# Antibody variants against A-type ATP synthase subunit F

A helical glutamate, met by arginine and lysine from the antibody's heavy chain, marks this site on archaeal A-type ATP synthase subunit F. All structures and binding outcomes here are computed predictions, with no measurements behind them.

Target sequence: MELAVVGNGEFVTGFRLAGIKKIFEVNNGELEPTVEKILEDREVGILVMHGDDLNGLPEMLRNTISESVEPTVVTLGGSGESSNLREKIKQSVGVDLWK

Starting antibody Fv: VH: QITLKESGPTLVKPTQTLTLTCTFSGFSINDSVIRPSWIRQPPGKALEWLALIKYDDEKRNNPSLKSRLTVTKDTSKNQVVLTMTNMDPVDTATYYCARGLNLRGLDYWGQGTLVTVSS VL: DIQMTQSPSSLSTSVGDRVTITCRASQGIRRRLAWYQQKPGKAPKLLIYEASRLQSGVASRFSGSGSGTDFTFTISSLQPEDVATYFCQQYFSIPSTFGQGTKLEIK

Numbering is sequential along each chain. Antibody residues are labelled heavy or light, and unlabelled residues are the target's. That glutamate, E40, shares the site with acidic E32, E36, E67 and E70, basic R42, and nonpolar L39, M60, L61 and V69. Each design modifies the incumbent, the best design so far.

## Heavy L to I at position 101

Heavy L101, in CDR-H3, only grazes M60. With isoleucine, predicted binding is improved, and this design becomes the incumbent. The new residue brushes both M60 and T64, while light R30 loses a hydrogen bond to the E70 backbone. These faint contacts do not explain the gain.

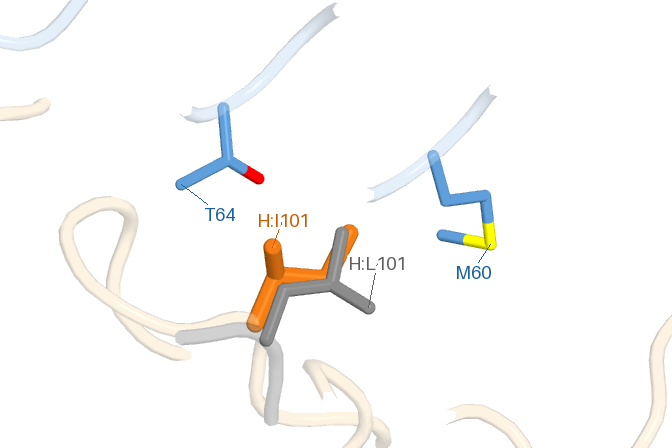
Heavy L to I at position 101 beside M60 and T64, with the old side chain gray, the new one orange and target residues blue. Only one of the repeated predictions is pictured each time, with dashes for its possible hydrogen bonds; the text follows the consensus of the predictions, so the two can differ.

## Heavy R to N at position 60, light F to I at 92

Heavy R60 forms a salt bridge with E40, and light F92 rests against R42, hydrogen bonding to it through the backbone. Predicted affinity falls, so the incumbent stays. Heavy N60 has no stable contact and light I92 keeps only the packing, although hydrogen bonds appear elsewhere. The lost charge pair is a plausible cause, but either change could contribute.

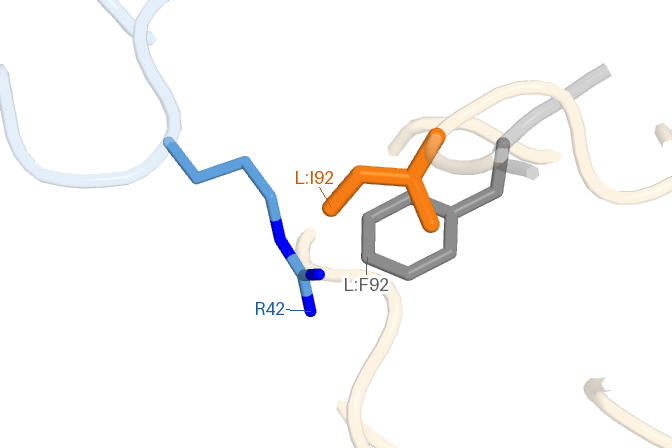
Light F to I at position 92 beside R42.

## Heavy V to L at position 33 and Y to F at 55, light R to K at 30

Heavy V33 lies against M60 and L61, heavy Y55 skims P33 and E36, and light R30 contacts M1 and R42. Predicted binding is sharply reduced, and the changes are dropped. No reliable binding arrangement emerges, so the cause is unresolved despite the conservative chemistry.

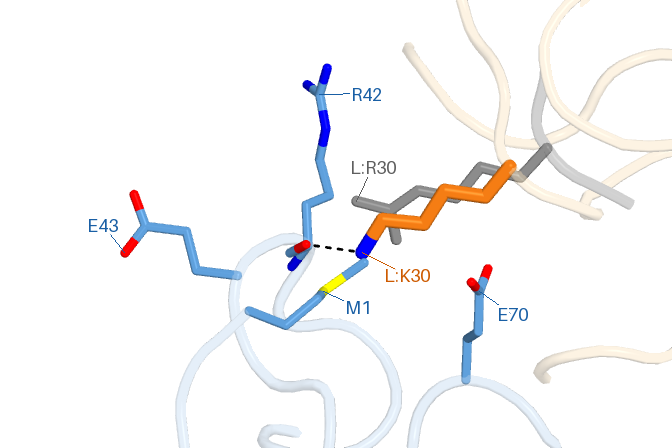
Light R to K at position 30, with M1, R42, E43 and E70.

## Heavy R to Y at position 35, Y to F at 55 and L to S at 103

Heavy R35 pairs with E36 and E40, heavy Y55 brushes P33 and E36, and heavy L103 sits against T64 and S68. The combination is expected to hurt greatly and is discarded. The complex cannot be modelled confidently. Removing both a complementary charge and nonpolar packing may be responsible.

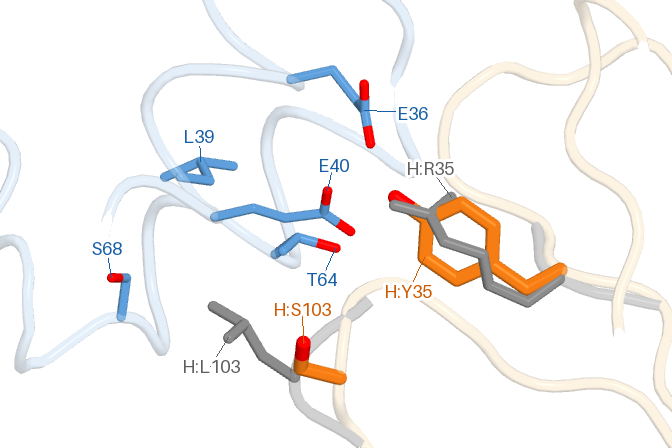
Heavy L to S at position 103 and R to Y at 35, overlaid on the incumbent's pose near E36, E40, T64 and S68.

## Heavy I to W at position 34 and D to Q at 56

Heavy I34 leans on M60, while heavy D56 just reaches K37. Predicted affinity falls steeply, and the incumbent stands. The antibody's placement becomes uncertain. Tryptophan may be too bulky beside M60, though its effect is not isolated.

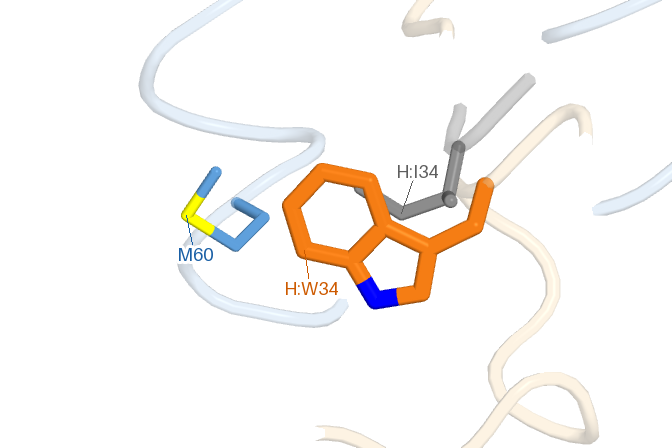
Heavy I to W at position 34 beside M60.

## Heavy D to G at position 31 and R to Y at 35, light R to I at 32

Heavy D31 touches M60, heavy R35 bridges E36 and E40, and light R32 hydrogen bonds to the E70 backbone. This design is set aside, with predicted binding greatly reduced and no dependable structure. Both designs carrying heavy Y35 fare poorly, which suggests a need for arginine there, but each includes other changes.

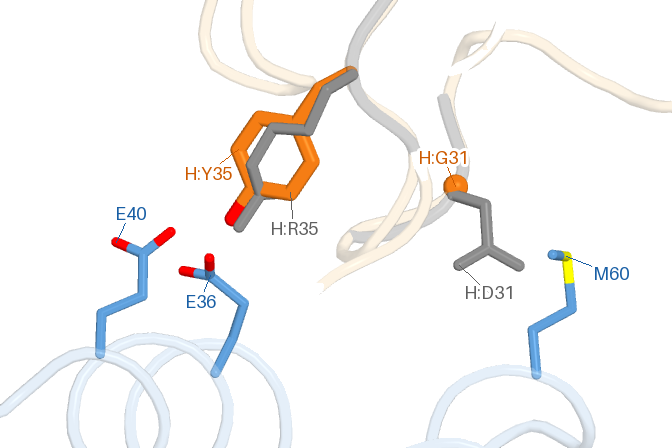
Heavy R to Y at position 35 and D to G at 31, overlaid on the incumbent's pose near E36, E40 and M60.

## Heavy N to L at position 102, light R to Y at 31 and S to Q at 93

Heavy N102 sits loosely among E36, L39, E40 and T64. Light R31 contacts V69 and pairs with E70, and light S93 grazes R42. Predicted affinity rises, and all three changes enter the incumbent.

Heavy L102 packs against the residues that asparagine only brushed. Light Y31 keeps V69 without the salt bridge, light Q93 remains peripheral, and heavy L103 loses its packing against S68. Leucine plausibly fills space lined by L39, T64 and the glutamates' carbon stems, although the gain belongs to the changes jointly.

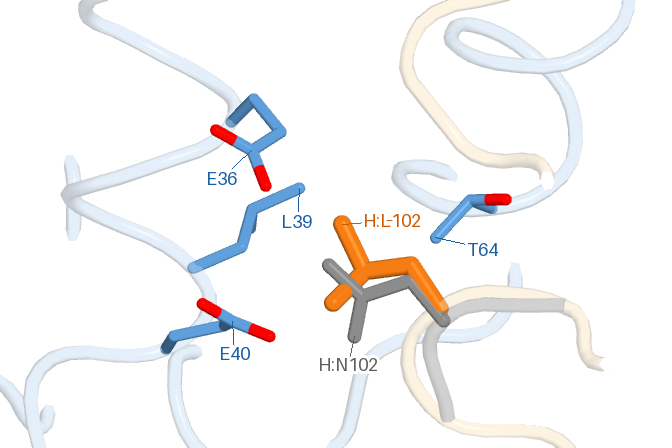
Heavy N to L at position 102 among E36, L39, E40 and T64.

## Heavy L to I at position 102

Heavy L102 nestles among E36, L39, E40 and T64. Its isomer reduces predicted binding, so leucine stays. Heavy I102 no longer packs against L39, and heavy R60 loses its salt bridge with E40. Branching nearer the backbone probably suits this space less well.

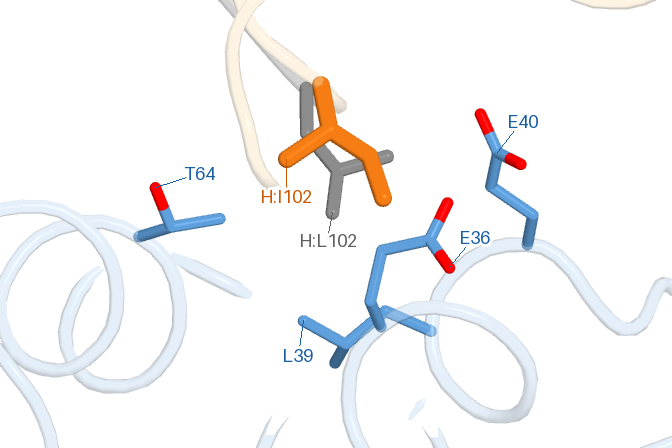
Heavy L to I at position 102 among E36, L39, E40 and T64.

## Heavy R to Y at position 99

Heavy R99 makes only glancing contact with M60. Tyrosine is expected to hurt and is not kept. It makes no lasting target contact, while heavy I101 settles against M60. The contacts leave the loss unexplained, though arginine might support the shape of CDR-H3.

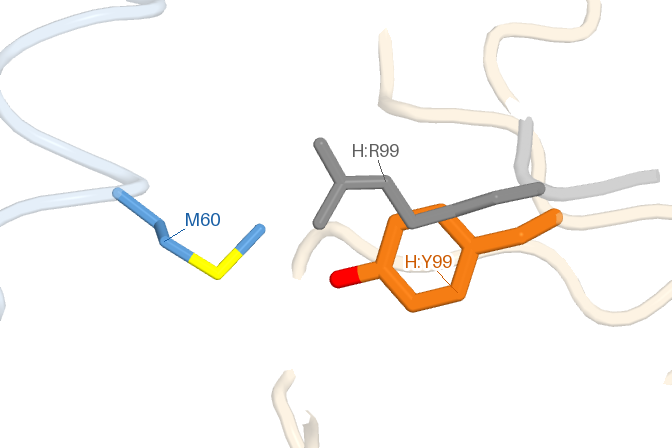
Heavy R to Y at position 99 near M60.

## Light R to Q at position 30 and F to I at 92

Light R30 touches M1, bonds to the R42 backbone and pairs with E70. Light F92 packs against and hydrogen bonds to R42. Predicted binding is essentially unchanged, and the incumbent remains.

Light Q30 retains the backbone bond and E70 packing without the salt bridge, and light I92 keeps only its packing. Heavy K54 loses its bridge to E40, while light Q93 gains a possibly compensating hydrogen bond to R42. Tolerance of light I92 here hints that losing heavy R60 drove the earlier decline.

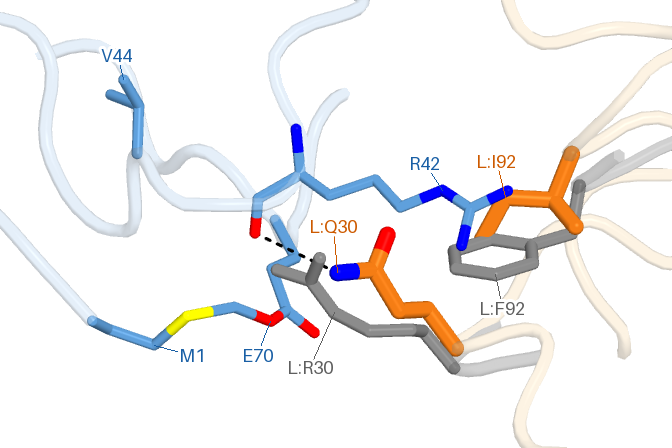
Light R to Q at position 30 and F to I at 92, with M1, R42, V44 and E70.

## Heavy L to P at position 102

Heavy L102 spans E36, L39 and E40 on one helix and T64 on another. With proline, predicted affinity falls sharply, and leucine is retained. No trustworthy pose results. Proline likely both shortens the side chain's reach and constrains the loop.

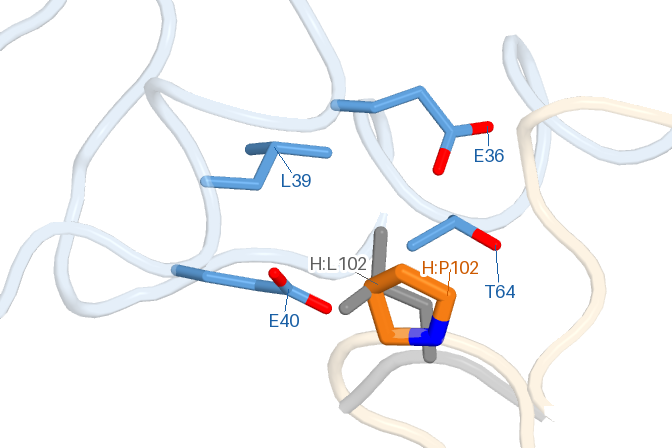
Heavy L to P at position 102, with E36, L39, E40 and T64.

## Light Y to K at position 49

Light Y49, a framework residue, lies against E67 and hydrogen bonds to it. Lysine leaves predicted binding about the same and is not adopted. It forms a salt bridge with E67, while heavy L103 shifts from T64 to L39. One favorable interaction apparently substitutes for another.

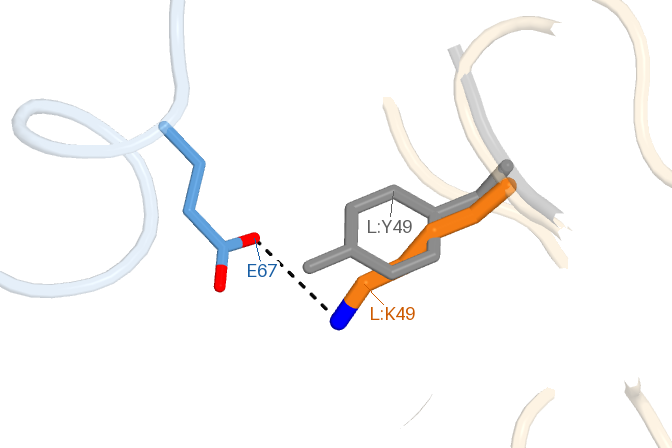
Light Y to K at position 49 beside E67.

## Heavy S to V at position 32, light Q to S at 93

Heavy S32 touches and hydrogen bonds to E32, and light Q93 skims R42. Predicted binding is improved, making this the incumbent. Heavy V32 packs against E36 and L61, heavy D31 no longer lies close to E32, and the restored light S93 still only brushes R42. Added nonpolar contact and less repulsion between the acids may explain the gain, although neither change is tested alone.

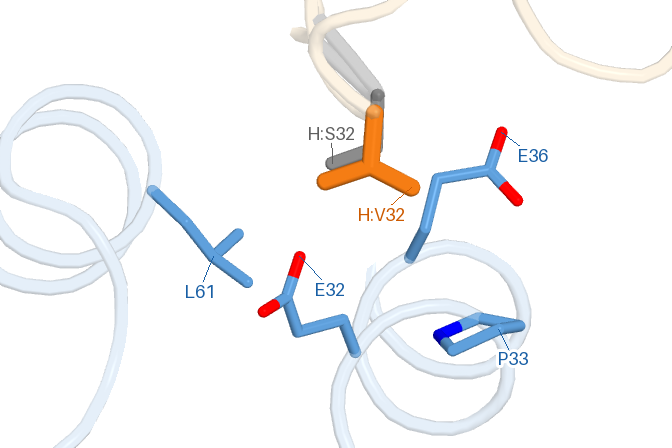
Heavy S to V at position 32, with E32, P33, E36 and L61.

## Heavy V to I at position 32, Y to L at 55 and L to F at 102

Heavy V32 contacts E36 and L61, heavy Y55 grazes P33 and E36, and heavy L102 lies between the helices. A large fall in predicted affinity leaves the incumbent in place. Heavy I32 trades L61 for E32 and P33, heavy L55 disengages, and heavy R60 loses its bridge to E40. Heavy F102 keeps leucine's partners, but the larger side chains may displace neighboring contacts.

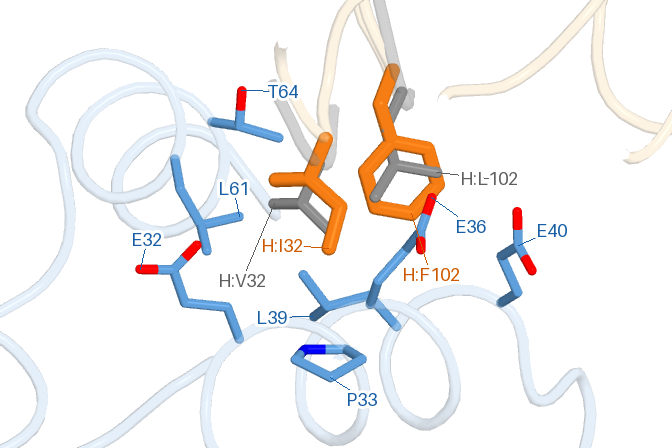
Heavy L to F at position 102 and V to I at 32, with E32, P33, E36, L39, E40, L61 and T64.

## Heavy D to I at position 31 and L to F at 102

Heavy D31 rests on M60, and heavy L102 meets E36, L39, E40 and T64. Together the changes are expected to hurt severely, and neither is kept. Heavy I31 finds no steady partner, heavy F102 packs against only L39 and E40, and heavy V32 loses L61. Phenylalanine again appears to fit poorly, though it is never tested alone.

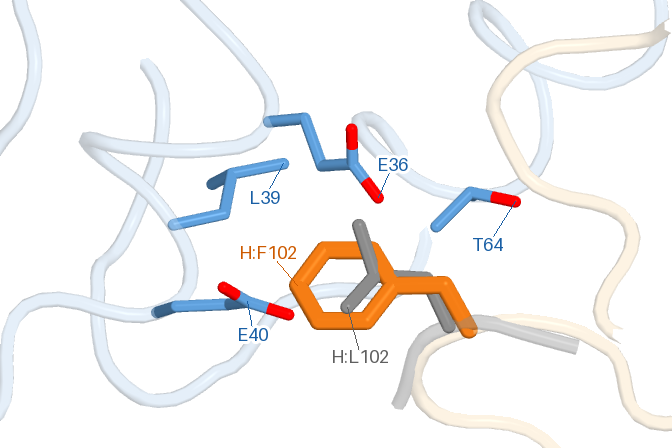
Heavy L to F at position 102 among E36, L39, E40 and T64.

## The resulting design and what the target favors

The best design carries heavy S to V at position 32, L to I at 101 and N to L at 102, plus light R to Y at 31. Its predicted binding is greatly improved over the start, and its interface is modelled with confidence.

Final sequence: VH: QITLKESGPTLVKPTQTLTLTCTFSGFSINDVVIRPSWIRQPPGKALEWLALIKYDDEKRNNPSLKSRLTVTKDTSKNQVVLTMTNMDPVDTATYYCARGILLRGLDYWGQGTLVTVSS VL: DIQMTQSPSSLSTSVGDRVTITCRASQGIRYRLAWYQQKPGKAPKLLIYEASRLQSGVASRFSGSGSGTDFTFTISSLQPEDVATYFCQQYFSIPSTFGQGTKLEIK

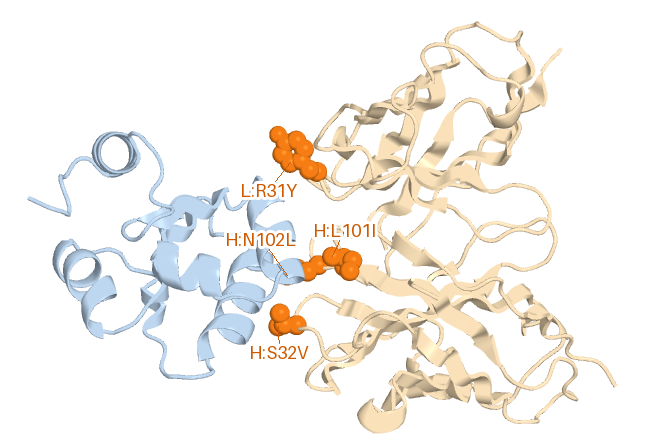
The final complex, with the target pale blue, the antibody pale orange and side chains that differ from the start as orange spheres.

The predictions favor positive charge facing the glutamates: heavy R35 and K54 at E36 and E40, heavy R60 at E40, and heavy R104 at E67. Alongside these, they favor closely fitted aliphatic residues, with heavy V32, V33 and I34 around M60 and L61, isoleucine at heavy 101, and leucines at heavy 102 and 103 near T64.

The light chain supplies packing and hydrogen bonds around R42, E67, V69 and E70, and appears more tolerant. Tyrosine or lysine serves at light 49, and individual salt bridges to E70 can be given up in some combinations.

The predictions disfavor isoleucine or proline at heavy 102 and tyrosine at heavy 99. Less certainly, because the changes come in groups, they argue against large aromatics at heavy 34 or 102 and against removing the arginines at heavy 35 and 60.